Side-chain replacements in a minibinder against an agmatine deiminase family protein

A phenylalanine on a target loop, approached by binder side chains from several directions, was the most distinctive residue of the site. The target was a bacterial agmatine deiminase family protein, and the binder a helical miniprotein of 66 residues. All structures and binding outcomes were computed, and none was tested by experiment.

Target sequence: MITGNQTNTVYTSALLHTDARFSNASQALISILDRHGISHKQIQETKDIWCRDYMPLQVSQGKLVQFRYEPFYLKDDLHLQSDPKEVCEANNLKARFSHINLDGGNVVTWVDRAIITDRVFRENPAYTSRTKLISEIEELLGAEVIVIPHIKFDMTGHADGLVRFVDRNTLLGNDREMEYKYWKSGINKVLQEHQLAYIDIPFFEHKISKNTDHAIGCYINFLELGNLIILPVFELTGNKDNEALRLFQQLYPDRNIETLNYNDVALHGGLLNCTTWTIQE

Starting binder: MTKQEYGYLFVVFALENNIEFTDEILEIIAAVENGLFGRRERQKIESLLDDETFERFDKFVDERER

Co-folded model of the target and the binder:
């Protein structure tokens, strides 16, 4: 599969740029991309800004796989559910379509490996064999699928809010000391079975009354685009912005690391990875 | 599930299982009422409940997750 360090073009929903709530975040993102000479394009015919979830996965240059997009958390908000066929047609994207229900944000990739949470089983109840479902995804992606537990304490249950690859055998993830004990034991079992290393990155909790499912504090939701990394920073009391930046500079000494306050987007439940679709053109 | 849905399920579980309403449990319930239930409150639940009781709560949540 095409991994984030191999990508050279970023797409964002046109709604990220036209919605007044996101005007400052949109302009700041474009400014960073322009300073680095990054090709960026807008996705037409989208229903929301979370394009990572409904856009296809890139297997190789010129080869896209599009899963069915029927997320459980949009059941009562169908007006926010983008249609992948309509989006691909409107944006001149040719993809191999699958009936398997799988959000793009639930897939984290490194070349010949993909991590997916066990939400995929709940989203595909017609598959009575878990092994058959996983084998079909592996065939479509050309990659080994590693299933990890999802967080019950999370609205989407997506992998991209939990872990990212640094390399084939090393993950970044949220500080396991701060996660619930059954997820910690479940992820540690998967790490041992697949001989994966796990680097705990900082995160912090910011509380807003009646909005506790926002993405503020989630440094894992960064953008990787070729040699560019855009790390979210929050600039709020109790943040870990400096700790996260120093860790990323140590992990990625040869990358260009930018920081971006993306709080206007974070308030709505996602960050840089969630609002971007990256490819190798 | 949302953090608030998870917190609400804890309140229901605590009532149905006659969990003692210590000051710490009352603080968790207040956080749910004020829309402030988050990671810290979940960690308190994990430390306050014995392993058998927490396993029952975890199963109670599993049965109600979409």
């Amino acid at each position: 599969m095409i991994t984030g360090n191999q990508t050279n073009t970023v797409y964002t929903s046109a709604l990220l740029h036209t919605d007044a709530r996101f005007s400052n975040a949109s302009q700041a993102l474009i400014s960073i991309l322009d300073r680095h000479g990054i090709s960026h394009k807008q996705i037409q015919e989208t229903k929301d800004i979370w394009c990572r979830d409904y856009m296809p996965l890139q297997v190789s240059q010129g080869k896209l796989v599009q899963f069915r997009y029927e997320p459980f958390y949009l059941k009562d908000d169908l007006h926010l559910q983008s249609d992948p066929k309509e989006v691909c047609e409107a944006n001149n994207l040719k993809a191999r379509f699958s009936h398997i229900n799988l959000d793009g944000g639930n897939v984290v990739t490194w070349v010949d490996r993909a991590i997916i949470t066990d939400r995929v089983f709940r989203e595909n109840p017609a598959y009575t064999s878990r092994t058959k479902l996983i084998s079909e995804i592996e065939e479509l992606l050309g990659a080994e699928v590693i299933v990890i537990p999802h967080i019950k304490f999370d609205m989407t249950g997506h992998a991209d809010g939990l872990v990212r690859f640094v390399d084939r055998n090393t993950l970044l993830g949220n500080d396991r000391e701060m996660e619930y004990k059954y997820w910690k034991s479940g992820i540690n079992k998967v790490l041992q079975e697949h001989q994966l290393a796990y680097i705990d990155i900082p995160f912090f909790e910011h509380k807003i009354s009646k909005n506790t499912d926002h993405a503020i504090g989630c440094y894992i939701n960064f953008l990787e685009l070729g040699n560019l990394i855009i790390l979210p920073v929050f600039e709020l009391t109790g943040n870990k912005d400096n700790e996260a930046l120093r860790l990323f500079q140590q992990l990625y000494p040869d990358r260009n690391i930018e920081t971006l306050n993306y709080n206007d987007v974070a308030l709505h439940g996602g960050l840089l990875n969630c609002t971007t679709w990256t490819i190798q053109e | 599930m949302t953090k608030q849905e998870y917190g609400y399920l804890f309140v229901v579980f605590a009532l149905e299982n006659n969990i003692e309403f210590t000051d710490e449990i009352l603080e968790i319930i207040a956080a749910v009422e004020n829309g402030l239930f988050g990671r810290r409150e979940r960690q308190k639940i994990e430390s306050l409940l014995d392993d058998e009781t927490f396993e029952r709560f975890d199963k109670f949540v599993d049965e109600r997750e979409r």

That phenylalanine, Phe153, lay among charged and aromatic neighbours, including Lys152, Glu179 and Tyr180. Every replacement was made in the binder, and every residue cited with a number above 66 belongs to the target. Each round modified the running best, initially the starting binder, and was compared with it.

Round 1. Four replacements were made: glycine 38 to alanine, phenylalanine 54 to glutamate, glutamate 55 to lysine and aspartate 58 to lysine. Gly38 and Glu55 had only grazed the target, Phe54 had rested against Lys181 and Tyr182, and Asp58 had formed a salt bridge with Lys152. What the set did was sharply reduce predicted binding, and it was discarded. No reliable pose emerged. A lysine facing the target's Lys152 may have turned attraction into repulsion, though no replacement was tested alone.

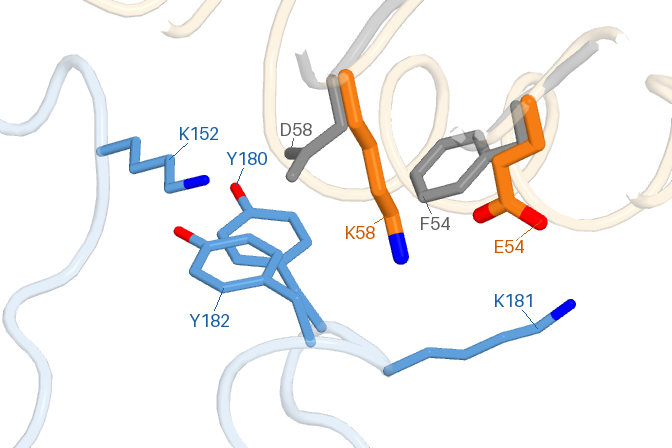
Aspartate 58 to lysine and phenylalanine 54 to glutamate near target Lys152, Tyr180, Lys181 and Tyr182, with old side chains gray, new ones orange and target residues blue. Here and below, any dashes link polar atoms that lie close in one sampled model; the text follows the consensus of the predictions, so the two can differ.

Round 2. Phenylalanine 37, a loop residue lying against target Phe153, was changed to leucine. Following this replacement, the complex showed severely impaired binding in the model, and Phe37 stayed. The binder could not be placed with confidence, suggesting that hydrophobicity alone was insufficient here.

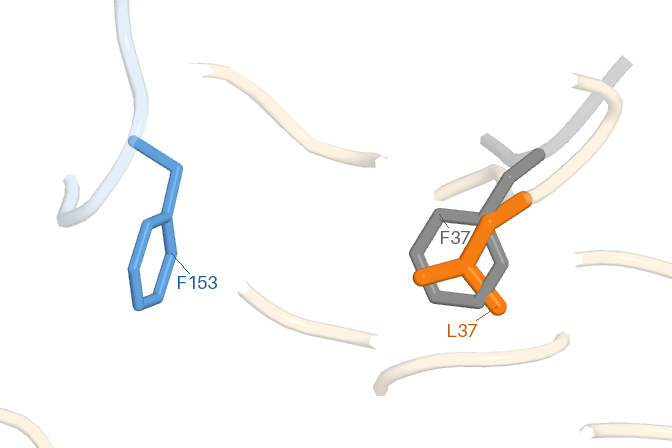
Phenylalanine 37 to leucine beside target Phe153.

Round 3. Phenylalanine 54 was changed to leucine, in helix 4, where the ring had met Lys181 and Tyr182. Per the model, this probably left affinity about the same, and the running best stood. Leu54 only brushed Lys181, and Asp58 lost its salt bridge to Lys152, while Lys3 gained one to Asp213. Either the ring contributed little or these changes offset one another.

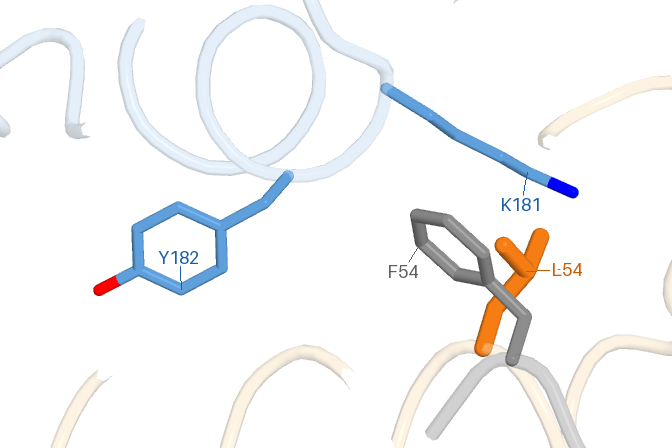
Phenylalanine 54 to leucine beside target Lys181 and Tyr182.

Round 4. The replacements were tyrosine 6 to phenylalanine, glycine 38 to tryptophan, arginine 42 to tyrosine and glutamate 65 to aspartate. Tyr6 and Arg42 had touched Phe153, Gly38 had made little contact, and Glu65 had engaged Arg122 and His150. Their combined effect was a steep fall in predicted binding, and the variant was dropped. Phe6 still met Phe153, and Tyr42 lay against Phe153, Tyr180 and Tyr182. The shorter Asp65 paired with Arg119 but lost His150 and the Arg122 salt bridge. Trp38 pressed against Glu205, Lys207 and Thr212, while its neighbours Leu36 and Phe37 lost contacts, so its bulk may have displaced the loop.

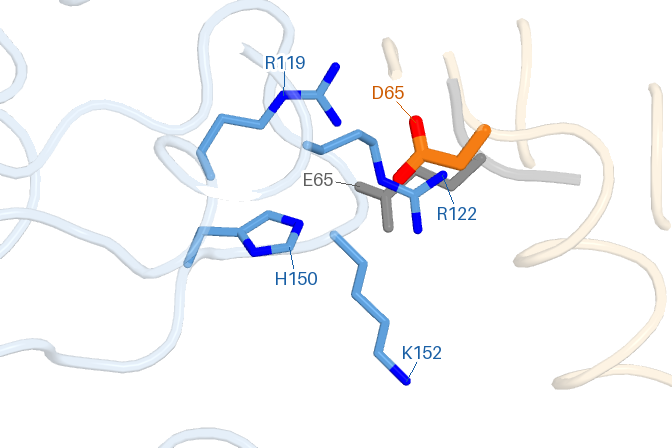
Glutamate 65 to aspartate near target Arg119, Arg122, His150 and Lys152.

Round 5. Tyrosine 6 to phenylalanine was tested alone, at the helix 1 position that touched Phe153. Following the replacement, the complex showed improved predicted binding, and this design became the running best. Phe6 retained Phe153 and also reached Tyr180. Removing the hydroxyl probably let the ring settle between these aromatic residues without burying a polar group. The loss in round 4 therefore seemed to stem from the accompanying replacements.

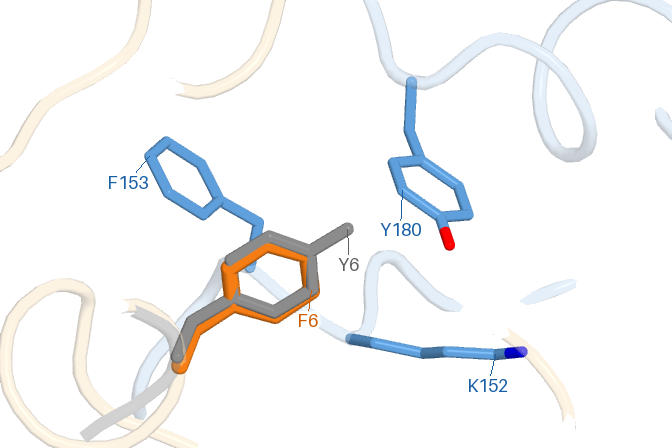
Tyrosine 6 to phenylalanine near target Lys152, Phe153 and Tyr180.

Round 6. Helix 3 received arginine 39 to lysine, arginine 42 to alanine, glutamine 43 to valine and glutamate 46 to serine. Both arginines had contacted Phe153, Met178 and Glu179, while Gln43 and Glu46 had hydrogen-bonded to the target backbone at Glu177 and Lys181, respectively. Per the model, the set probably raised affinity, and all four were carried forward with Phe6. Lys39 preserved the Glu179 salt bridge and the packing against Phe153 and Phe203. Ala42 touched Phe153, Val43 lay against Met178 and Glu179, and Ser46 met Lys181. Smaller side chains may have seated the helix better despite the lost hydrogen bonds, but none could be credited individually.

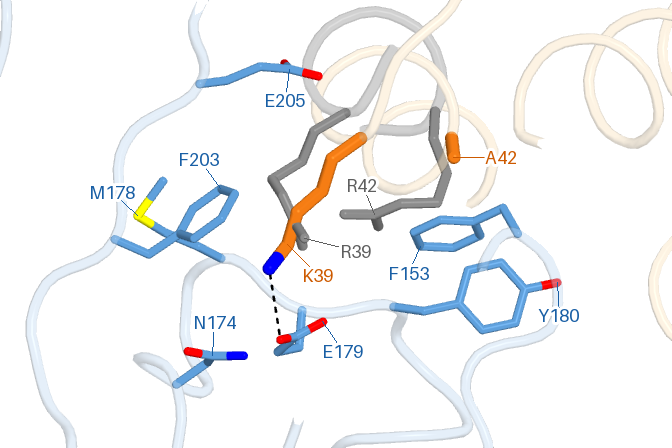
Arginine 39 to lysine and arginine 42 to alanine near target Phe153, Asn174, Met178, Glu179, Tyr180, Phe203 and Glu205.

Round 7. The replacements were methionine 1 to asparagine, threonine 2 to tyrosine, arginine 40 to histidine and glutamate 65 to tryptophan. Met1 had paired its backbone with Lys152, Asp154 and Met155, Thr2 had touched Asp213, Arg40 had made a backbone hydrogen bond to Glu205, and Glu65 had bridged Arg119 and Arg122. What the set did was greatly weaken modelled binding, so it was not kept. His40 preserved its bond and Tyr2 found Asp154 and Met155, but Asn1 lost the backbone pairing and Trp65 merely skimmed Phe72. Loosening both ends of the binder was a plausible cause.

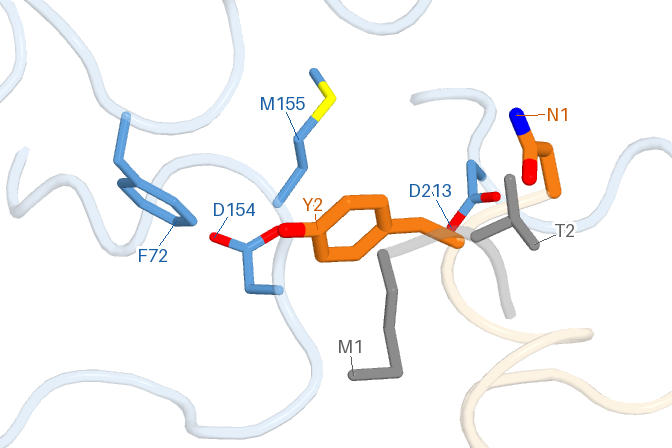
Methionine 1 to asparagine and threonine 2 to tyrosine near target Phe72, Asp154, Met155 and Asp213, with the old binder superposed on the new pose.

Round 8. The replacements were leucine 36 to arginine, lysine 39 to proline, valine 43 to glutamine and serine 46 to glutamate. Leu36 had contacted Lys207 and Ser209, Lys39 had bonded to Glu179 and Glu205, Val43 had touched Met178 and Glu179, and Ser46 had met Lys181. Following these changes, the complex showed impaired predicted binding, and the running best was retained. Arg36, Gln43 and Glu46 all added hydrogen bonds. Pro39, which has neither a charge nor a backbone NH, lost the Glu179 salt bridge and the Glu205 bond, possibly outweighing those gains.

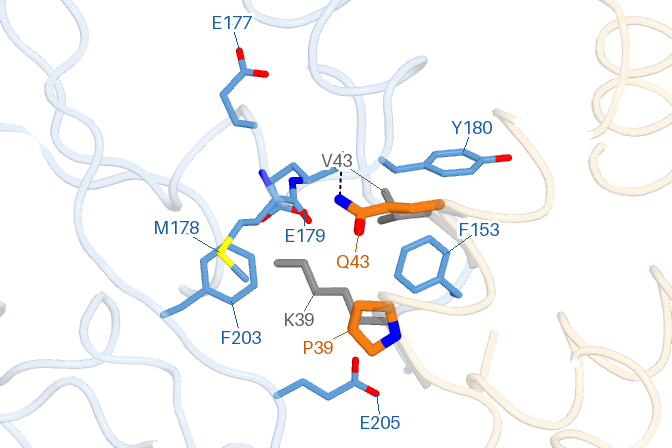
Lysine 39 to proline and valine 43 to glutamine near target Phe153, Glu177, Met178, Glu179, Tyr180, Phe203 and Glu205.

Round 9. The replacements were phenylalanine 37 to tyrosine, alanine 42 to aspartate, valine 43 to threonine and glutamate 65 to proline. Phe37 had bonded through its backbone to Thr212, Ala42 had touched Phe153, Val43 had met Met178 and Glu179, and Glu65 had held Arg119 and Arg122. Per the model, affinity probably fell steeply, and the set was rejected. No dependable pose was obtained. Placing a carboxylate against Phe153 and removing one from the target's arginines were both possible causes.

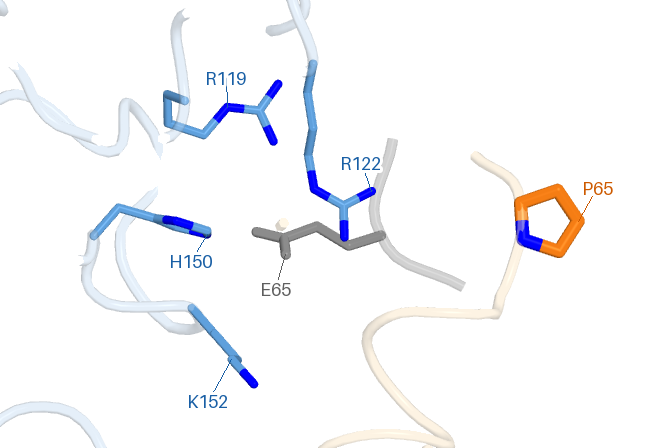
Glutamate 65 to proline near target Arg119, Arg122, His150 and Lys152, with the variant superposed on the earlier pose.

Round 10. Phenylalanine 37, whose only steady contact was now the backbone bond to Thr212, was changed to isoleucine. The effect was a large reduction in predicted binding, and Phe37 was kept. Ile37 preserved that bond, so its own contacts did not explain the result. Lys3 and Leu36 lost hydrogen bonds, however. Taken with round 2, this suggested that the phenyl ring helped shape the binder's loop.

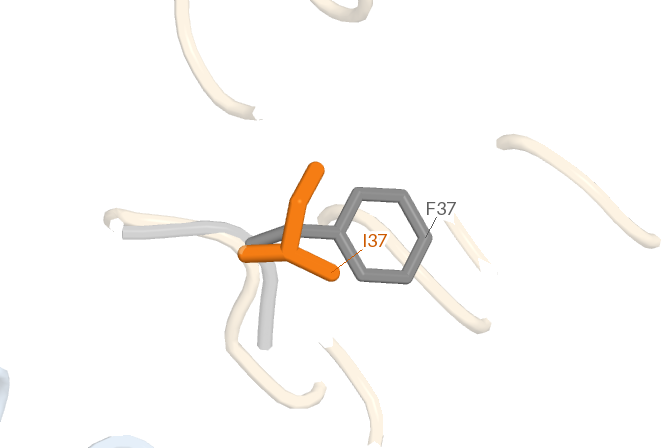
Phenylalanine 37 to isoleucine, with no target residue near enough to be drawn.

Round 11. The replacements were methionine 1 to glutamine, lysine 3 to histidine, asparagine 34 to tyrosine and leucine 36 to arginine. Met1 had paired with the target backbone, Lys3 had linked Phe153, Thr212 and Asp213, and Asn34 and Leu36 had contacted Ser209. Following these changes, the complex showed greatly impaired computed binding, and they were set aside. Gln1 moved to Asp213 and His3 to Tyr180, Tyr34 found no steady partner, and Arg36 kept only its backbone bond to Lys207. Phe6 also left Phe153, suggesting that helix 1 had slipped.

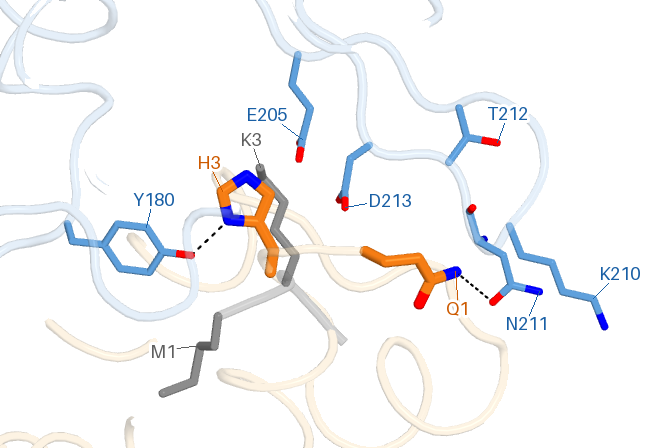
Methionine 1 to glutamine and lysine 3 to histidine near target Tyr180, Glu205, Lys210, Asn211, Thr212 and Asp213, with the old binder superposed on the new pose.

Round 12. Threonine 2, which rested on Asp213, was changed to valine. Per the model, this probably lowered affinity, and Thr2 remained. The pose shifted, Val2 only grazed Phe153 and Tyr180, and Met1 lost its bonds to Lys152 and Asp154. Because the two side chains are similar in size, the hydroxyl probably mattered, perhaps by capping helix 1.

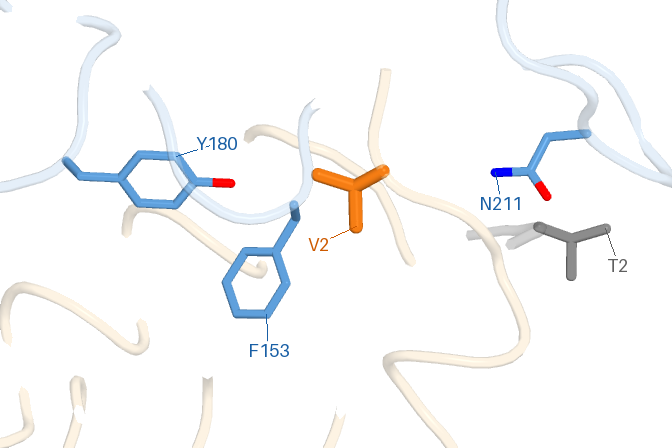
Threonine 2 to valine near target Phe153, Tyr180 and Asn211, with the old binder superposed on the new pose.

Round 13. Valine 61, which lay against Lys152 from helix 4, was changed to leucine. What this did was cut predicted binding sharply, and it was not adopted. Leu61 held no steady target contact, Met1 lost its bond to Lys152, and Phe6 lost Tyr180. The longer side chain may have disturbed a close fit around the target lysine.

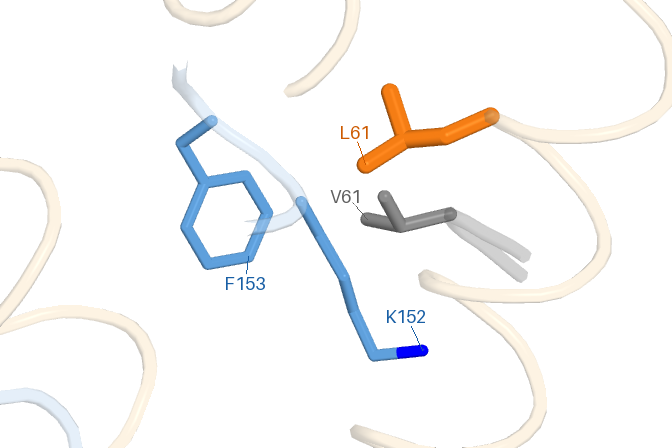
Valine 61 to leucine beside target Lys152 and Phe153.

Round 14. The replacements were methionine 1 to glutamate, aspartate 58 to glutamine, aspartate 62 to glutamate and glutamate 65 to phenylalanine. Met1 had made its backbone pairing, both aspartates had formed salt bridges with Lys152, and Glu65 had done so with Arg119 and Arg122. Following these changes, the complex showed much poorer predicted binding, and the running best stood. The pose moved, Gln58 lay against Lys152 and Phe153, and the other new residues had no lasting contacts. The lost charge pairing probably contributed.

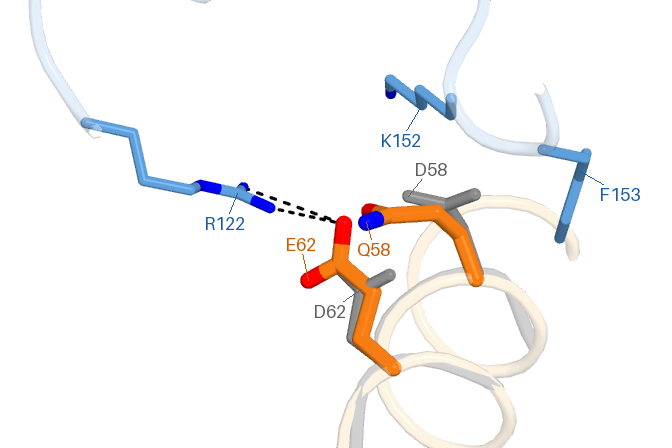
Aspartate 58 to glutamine and aspartate 62 to glutamate near target Arg122, Lys152 and Phe153, with the old binder superposed on the new pose.

Round 15. Arginine 40 was changed to glutamine, where the arginine had bonded through its backbone to Glu205 and sat near the like-charged Lys207. Per the model, this probably did not alter affinity appreciably, and Arg40 was retained. Gln40 kept the bond and also rested on Glu205. Removing the apparent repulsion gave no clear benefit, consistent with a position acting mainly through its backbone.

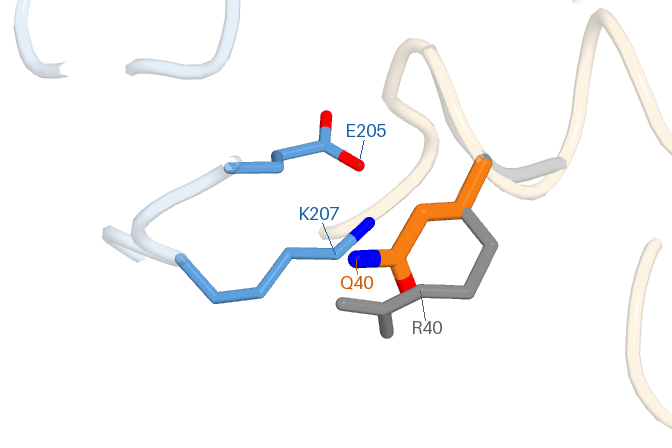
Arginine 40 to glutamine beside target Glu205 and Lys207.

The overall best was the round 6 design, carrying Phe6, Lys39, Ala42, Val43 and Ser46. Its modelled interface was confident, and its predicted binding was far better than that of the starting binder.

Final binder: MTKQEFGYLFVVFALENNIEFTDEILEIIAAVENGLFGKREAVKISSLLDDETFERFDKFVDERER

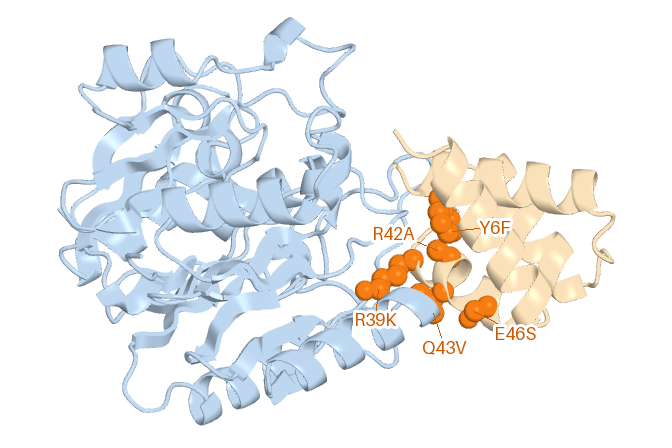
The final complex, with the target pale blue, the binder pale orange and the side chains that differ from the start shown as orange spheres.

The predictions favored surrounding the target's Phe153 with nonpolar surface: phenylalanine at binder position 6, the aliphatic stems of Lys3 and Lys39, and, as part of a group, compact residues at 42, 43 and 46. They favored Thr2 beside the N-terminal backbone pairing, Phe37 in the loop running along target residues 205 to 212, and the small Val61 against Lys152. The preferred designs also matched charges, with Lys3 at Asp213, Lys39 at Glu179, Asp58 and Asp62 at Lys152, and Glu65 at Arg119 and Arg122, although these were altered only in combination. Positions 40 and 54 tolerated glutamine and leucine, respectively. The predictions argued against leucine or isoleucine at 37, valine at 2 and leucine at 61 and, less conclusively, against replacing Met1, Gly38 or the acidic residues at 58, 62 and 65, or placing proline at 39.